# Binder mutations against calmodulin-like protein 3

The target was calmodulin-like protein 3: MADKLTEAQIEEFKEAFSLFDKDGDGAITTKELGTVMRSLGQNPTEAELQDMIKEIDRDGSGTIDFPEFLTMMAKKMKDSDSEEEIREAFRVFDKEGNGFICAAELRHVMTNLGEKLTDEEVDEMIREADLGGDGQINYEELVQIMLLK

The starting minibinder was: PPLSPEEKRRQRRKFVTKKITIMEILITASIEVVDEEPTPEELQAVKNLIEVLEDKIEELEEMAKEEPDLQERLKKVRERLNRLERKVEALQ

Predicted complex (target, then binder):
């Protein structure tokens, strides 16, 4: 995981981290996490920050050491790469550039591929993706579904 | 009131099922692209997608570890993804 980060990235992260490590003990507070990440050009939501803190600070110490911060940053950057790669795949498949997939085509494809989805499962997927009810499924919504945790 | 254990299981199953379905769509579309003389750009997008889907399959296998029907479905997705990967390698 940490091998996905370059030495230059690790040094940049260390410099940002050290600005908030006021005691020089190798740790920052969980309250400072968002500020450190924003200084590095990241833009986490409050919900993302709370999820990260919950995963890292399991014992409730209120602090994050640098190795924990690095592991979290590597994971965050990998998740961002996955989003763009899924989006790019849909872009390639969407040759007309419409940004949507016809719901009737989707049902036809799923039925003909031998996948044993129930009618209810297909209907729910179409209904959730087809917010306008016009039979057009926005592939950006499919990307967001894939990225939901 | 918090969700019951059975309600949590139902929500998790729906969540995993939706992602499996989307992966099946992506793999099917990729096979069609690869079978129709893909451009270098299309081939690279399929290669990148394969890596992403391998990671997502591992994630979903853990989330559905106590769901035998979803495990079987994920096994079939993995088999189809492996076939796609071999098709891509044959074009390289």
């Amino acid at each position: 995981m940490a091998d996905k980060l370059t030495e230059a990235q690790i040094e940049e992260f260390k410099e940002a981290f050290s600005l908030f490590d006021k005691d020089g003990d190798g740790a920052i507070t969980t309250k400072e996490l968002g500020t450190v990440m924003r200084s590095l050009g990241q833009n986490p939501t409050e919900a993302e920050l709370q999820d990260m803190i919950k995963e890292i600070d399991r014992d409730g110490s209120g602090t994050i050491d640098f190795p924990e911060f690095l592991t979290m940053m590597a994971k965050k950057m990998k998740d961002s790469d996955s989003e763009e790669e899924i989006r790019e795949a849909f872009r390639v498949f969407d040759k007309e550039g419409n940004g949507f997939i016809c719901a009737a085509e989707l049902r036809h494809v799923m039925t003909n591929l031998g996948e044993k989805l129930t009618d209810e499962e297909v209907d729910e997927m179409i209904r959730e993706a087809d917010l306008g009810g016009d039979g057009q499924i926005n592939y950006e919504e499919l990307v967001q579904i894939m990225l939901l945790k | 009131p918090p969700l019951s254990p059975e309600e949590k299981r139902r929500q998790r199953r729906k969540f995993v099922t939706k992602k499996i379905t989307i992966m099946e769509i992506l793999i099917t579309a990729s096979i069609e692209v690869v079978d129709e003389e893909p451009t270098p750009e299309e081939l690279q997008a399929v290669k990148n997608l394969i890596e992403v889907l391998e990671d997502k399959i591992e994630e979903l296998e853990e989330m559905a570890k106590e769901e035998p029907d979803l495990q079987e479905r994920l096994k079939k997705v993995r088999e189809r993804l492996n076939r796609l990967e071999r098709k891509v390698e044959a074009l390289q």

All structures and outcomes here were computed rather than measured, so every effect on binding is a prediction.

## 1. Ala29 to Gly

The Ala29 to Gly mutant was predicted to bind better than the starting design. On the binder's first helix, Ala29 had rested against target Phe93, whereas glycine only grazed target Phe93 and Val109. New packing appeared along the helix: binder Lys18 met target Ile145, binder Glu24 met target Met125, and binder Val33 met target Val92. Glycine usually destabilizes helices, but removing the methyl group may have let this one settle more snugly. The mutant became the current lead.

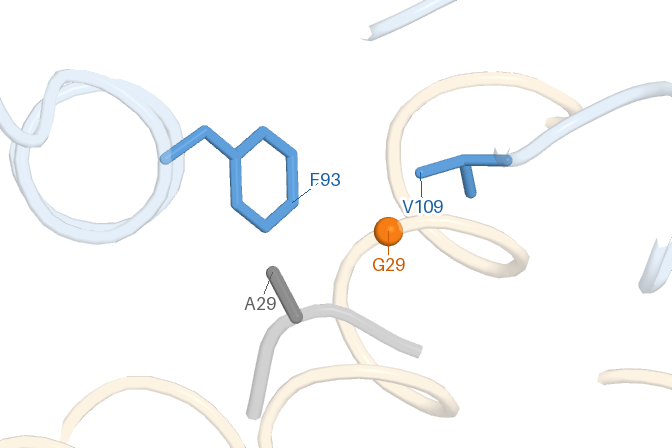
Binder Ala29 to Gly beside target Phe93 and Val109, with the old side chain gray, the new one orange and target residues blue. These views use one predicted model apiece and draw its polar contacts as dashes; the text goes by what most predictions agree on, which may be fewer bonds.

## 2. Ile22 to Val, Gly29 to Ser, Val33 to Ile, Leu53 to Arg

Compared with the current lead, these four mutations were predicted to reduce affinity sharply. Binder Ile22 had nestled among target Leu142, Ile145 and Met146, while binder positions 29 and 33 faced target Phe93 and position 53 brushed target Met146. The mutant could not be placed reliably on the target, leaving its contacts and the responsible mutation unknown. None was kept.

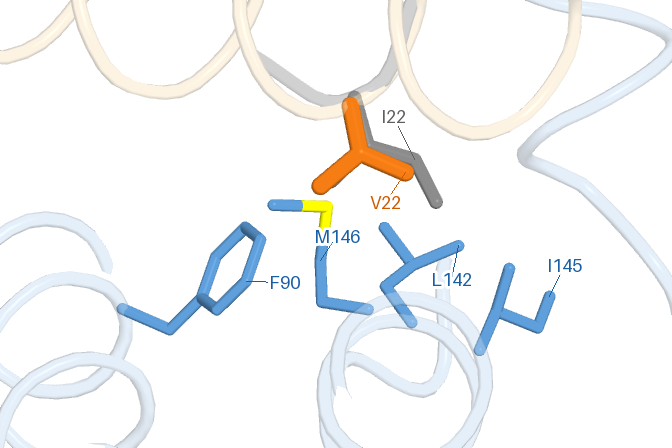
Binder Ile22 to Val, superimposed on the earlier design's pose, near target Phe90, Leu142, Ile145 and Met146.

## 3. Asn48 to Tyr

Taken alone, Asn48 to Tyr was expected to bind less tightly than the current lead. At this site on the binder's second helix, both side chains lay against target Glu85, so the contacts did not explain the loss. Asparagine stayed.

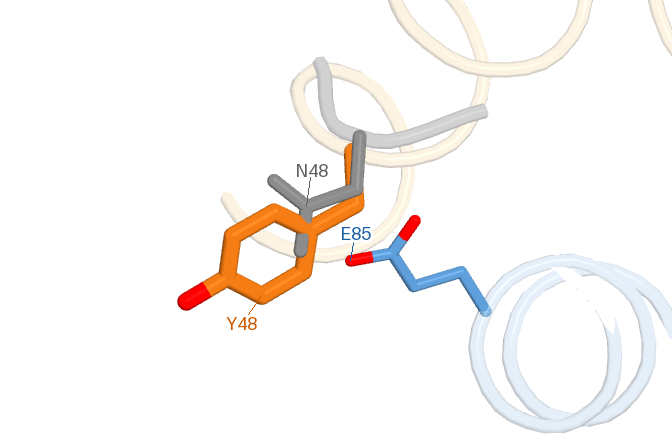
Binder Asn48 to Tyr beside target Glu85.

## 4. Lys19 to Trp

Predicted binding under Lys19 to Trp was severely impaired. From the binder's first helix, lysine had leaned on target Ile145 and Met146 and hydrogen-bonded to the target backbone at Met146 and Leu148. No trustworthy binding arrangement emerged with tryptophan. A bulky, rigid ring probably could not replace a flexible chain whose tip donates hydrogen bonds, and lysine was retained.

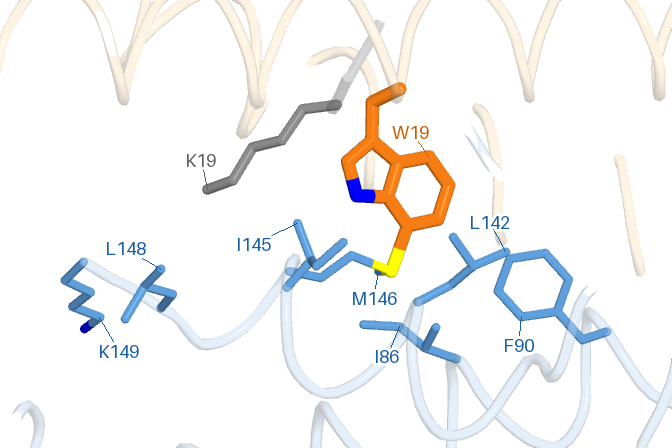
Binder Lys19 to Trp among target residues including Ile145, Met146 and Leu148.

## 5. Val33 to Phe, Val52 to Ser, Lys56 to Trp, Lys76 to Asp

This mutant bound worse than the current lead in the prediction. Binder Phe33 only skimmed target Val92, where valine had engaged both Val92 and Phe93. On the second helix, Ser52 exchanged packing against target Ser82, Glu85 and Ile86 for a hydrogen bond to Ser82. Binder Trp56 reached target Ile86 and Met146 but lacked lysine's hydrogen bond to the Met146 backbone. Binder position 76 had no lasting contact either way. Thinner packing at positions 33 and 52 may have contributed, though no mutation was isolated. The set was dropped.

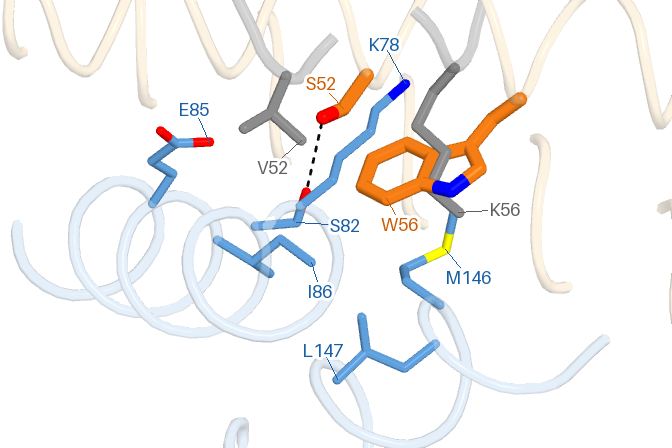
Binder Val52 to Ser and Lys56 to Trp near target Ser82, Glu85, Ile86 and Met146.

## 6. Glu42 to Leu

Relative to the current lead, Glu42 to Leu was predicted to reduce affinity. Both versions of this second-helix residue sat against target Val92. Elsewhere, binder Leu26 gained target Ala89, among other new contacts, but binder Glu24 lost target Met125 and binder Val33 lost target Phe93. These mixed shifts offered no clear cause, and glutamate stayed.

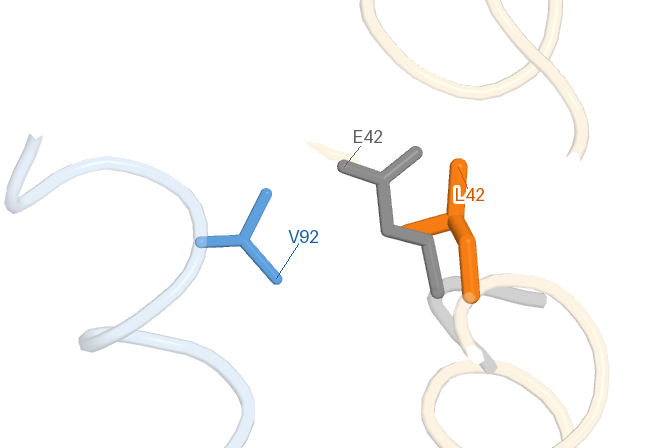
Binder Glu42 to Leu beside target Val92.

## 7. Leu26 to Val

On its own, Leu26 to Val was expected to bind far less tightly than the current lead. Leucine had extended from the first helix to the rings of target Phe90 and Phe93, and with valine the binder's placement became uncertain. Valine is also hydrophobic, but it is shorter and branches next to the backbone, so it probably could not fill that space. Leucine was kept.

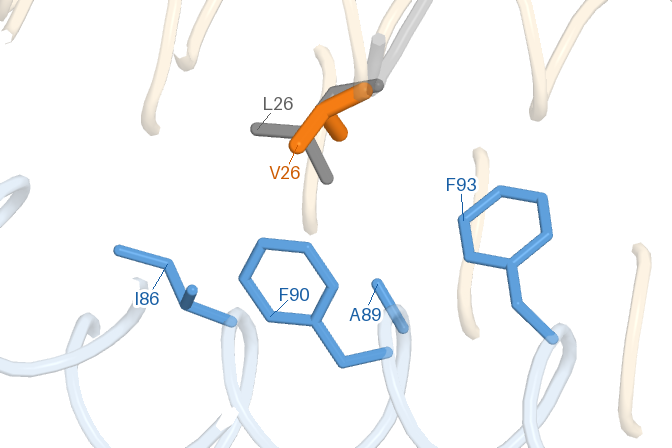
Binder Leu26 to Val near target Ile86, Ala89, Phe90 and Phe93.

## 8. Asp35 to Glu

Modelled binding under Asp35 to Glu was essentially preserved. Late in the first helix, aspartate had made no persistent contact, and the longer glutamate just reached target Leu113. Binder Lys19 also lost its hydrogen bond to the backbone of target Met146. Lengthening the acid seemed to offer little, and the current lead stood.

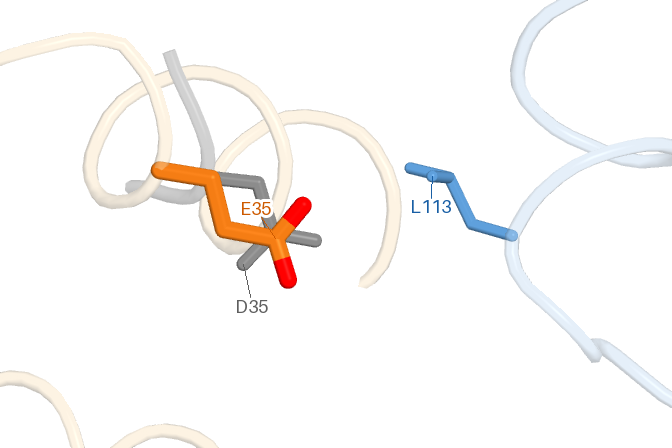
Binder Asp35 to Glu beside target Leu113.

## 9. Phe15 to Leu, Ala45 to Val

The double mutant was predicted to bind better than the current lead. On the first helix, Leu15 kept phenylalanine's contact with target Leu148 but not with Lys149. On the second, Ala45 had scarcely reached target Val92, whereas valine fitted against target Glu88, Ala89 and Val92. Binder Leu26 also gained target Ile86, and binder Asn48 hydrogen-bonded to target Glu85. Fuller packing at position 45 was a plausible reason, although neither mutation was tested separately. Both were carried forward.

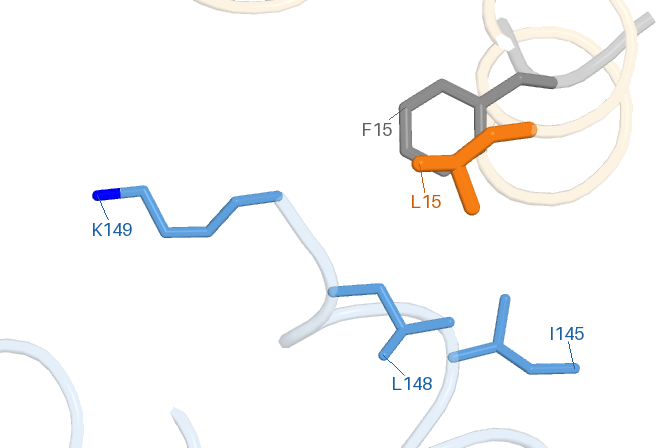
Binder Phe15 to Leu near target Ile145, Leu148 and Lys149.

## 10. Lys18 to His, Lys19 to Arg, Leu49 to Phe, Arg80 to Tyr

Against the current lead, this combination was predicted to reduce affinity greatly. Binder His18 hydrogen-bonded to target Glu128, which lysine had only brushed, and binder Arg19 still bonded to the target backbone. Binder Phe49 met target Ile86 and Ala89, as leucine had. On the third helix, Tyr80 lay against target Leu113, giving up arginine's salt bridge to target Glu115. That lost charge pair or crowding by phenylalanine may have mattered, but the contacts hardly explained so large a fall. The mutant was discarded.

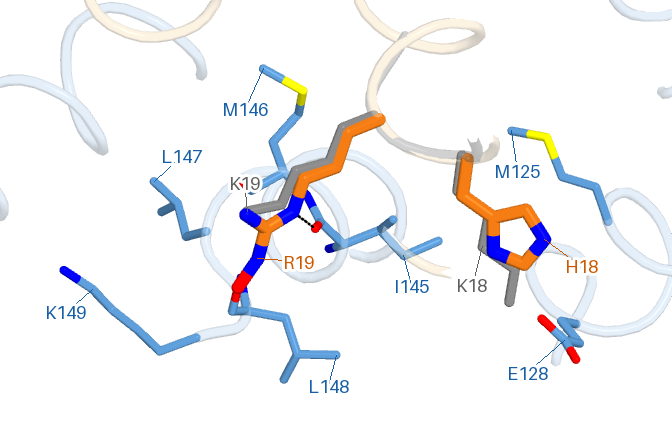
Binder Lys19 to Arg and Lys18 to His, with the old binder superimposed on the new pose, near target Met125, Glu128, Ile145, Met146 and Leu148.

## 11. Thr21 to Arg, Glu24 to Asn, Ile31 to Thr, Val45 to Arg

Taken together, these mutations were expected to leave binding about as tight as in the current lead. Binder Arg21 kept target Met125 and added Glu124, while binder Arg45 traded packing against target Ala89 and Val92 for a salt bridge to target Glu85. The smaller binder residues Asn24 and Thr31 let go of target Met125 and Leu113, respectively. Gains and losses may have cancelled, and nothing was carried forward.

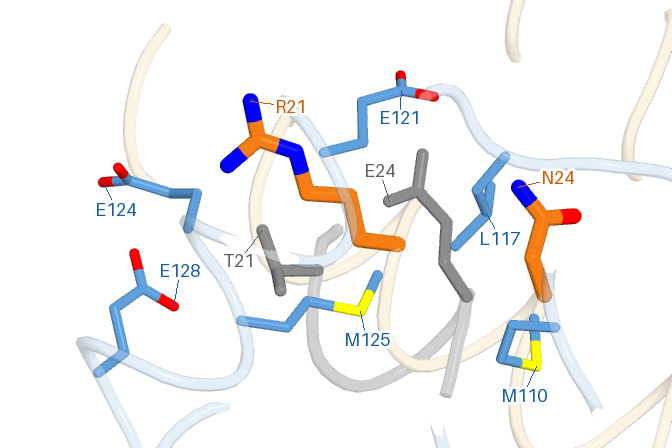
Binder Thr21 to Arg and Glu24 to Asn near target Met110, Leu117, Glu124 and Met125.

## 12. Ile22 to Phe

Computed binding under Ile22 to Phe was impaired. The ring retained isoleucine's contacts with target Leu142, Ile145 and Met146 and added target Ala129, but binder Lys19 lost its hydrogen bond to the backbone of target Met146. The extra bulk may have nudged the first helix out of position, so touching more residues did not imply a better fit. Isoleucine stayed.

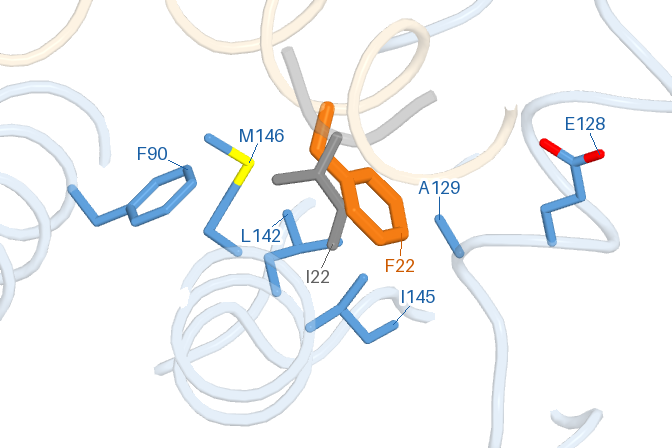
Binder Ile22 to Phe near target Ala129, Leu142, Ile145 and Met146.

## 13. Val33 to Leu

The Val33 to Leu mutant was predicted to bind about as well as the current lead. Leucine held on to target Val92 but lost Phe93. Elsewhere, binder Arg73 formed a salt bridge with target Glu121, and binder Met23 parted from target Met146. The site appeared to tolerate a somewhat larger aliphatic group, but valine was retained.

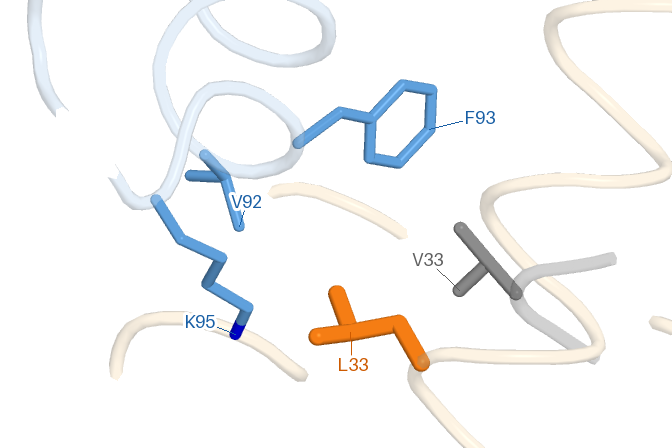
Binder Val33 to Leu near target Val92, Phe93 and Lys95.

## 14. Ser30 to Ala, Val52 to Ala

Compared with the current lead, this pair was predicted to preserve affinity. On the first helix, Ala30 settled against target Phe93, which serine had only grazed. On the second, Ala52 kept target Ser82 but fell short of Glu85 and Ile86. A nonpolar neighbor for the aromatic ring may have offset the lost packing. Neither mutation was adopted.

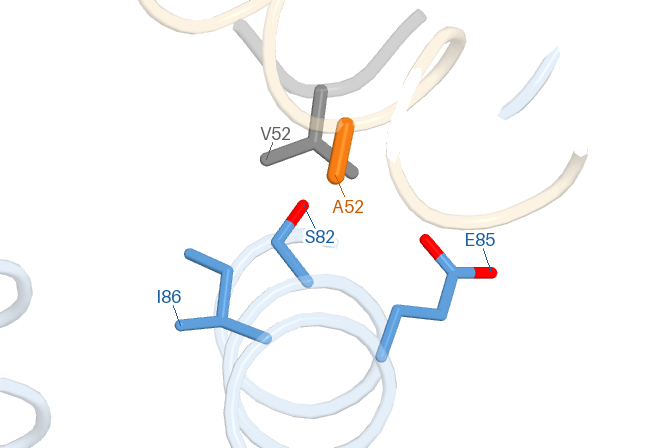
Binder Val52 to Ala near target Ser82, Glu85 and Ile86.

## 15. Asp35 to Arg

By itself, Asp35 to Arg was expected to bind more tightly than the current lead. Arginine lay against target Leu113, with which aspartate had made only glancing contact. Binder Glu32 also gained target Leu113, while binder Arg80 hydrogen-bonded to that residue's backbone and met target Gly114. Since glutamate had made little difference here, arginine's longer chain, its positive charge near an acidic target, or both probably helped. The mutant became the current lead.

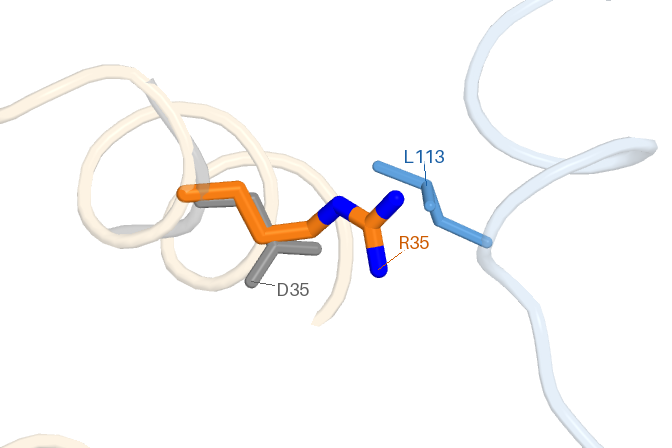
Binder Asp35 to Arg beside target Leu113.

## 16. Thr17 to Ile, Thr28 to Ile, Asp55 to Gln, Glu79 to Ile

Predicted binding under these four mutations was improved. Binder Ile28 kept threonine's contacts with target Val109, Met110 and Leu113 and added Gly114, while binder position 17 still only skimmed target Glu128. Salt bridges from binder Asp55 to target Lys78 and from binder Glu79 to target Lys116 disappeared. A fully nonpolar residue at position 28 may have suited that hydrophobic patch, but its contribution was not isolated. All four were carried forward.

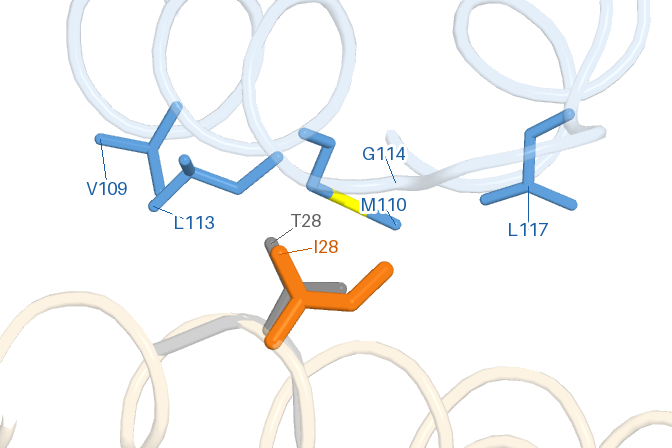
Binder Thr28 to Ile near target Val109, Met110, Leu113 and Gly114.

## The resulting design

The best design, from mutant 16, was predicted to bind far better than the start: PPLSPEEKRRQRRKLVIKKITIMEILIIGSIEVVREEPTPEELQVVKNLIEVLEQKIEELEEMAKEEPDLQERLKKVRIRLNRLERKVEALQ

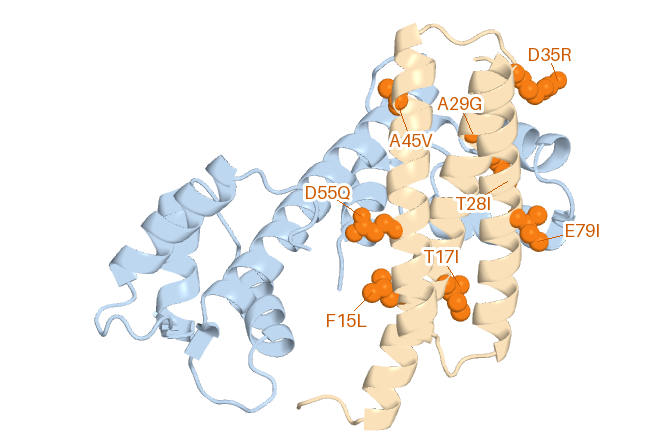
The whole final complex, with the target pale blue, the binder pale orange and side chains that differ from the start as orange spheres.

## What the target wants from a binder

The predictions favored a closely fitted hydrophobic face on the first helix. Binder Ile22 sat against target Leu142, Ile145 and Met146, binder Ile25 against target Leu106 and Met110, and binder Leu26 against target Phe90 and Phe93. Glycine was preferred to alanine at binder position 29, and position 33 accepted valine or leucine. Binder Leu15, Ile28 and Val45 were favored only as parts of combinations.

At the edges, the models favored long, flexible, positive side chains: binder Lys19 for the target backbone at Met146 and Leu148, and binder Arg35 beside target Leu113. They argued against shortening binder Leu26 to valine, replacing binder Glu42 with leucine, or placing the tested aromatic rings at binder positions 19, 22 and 48.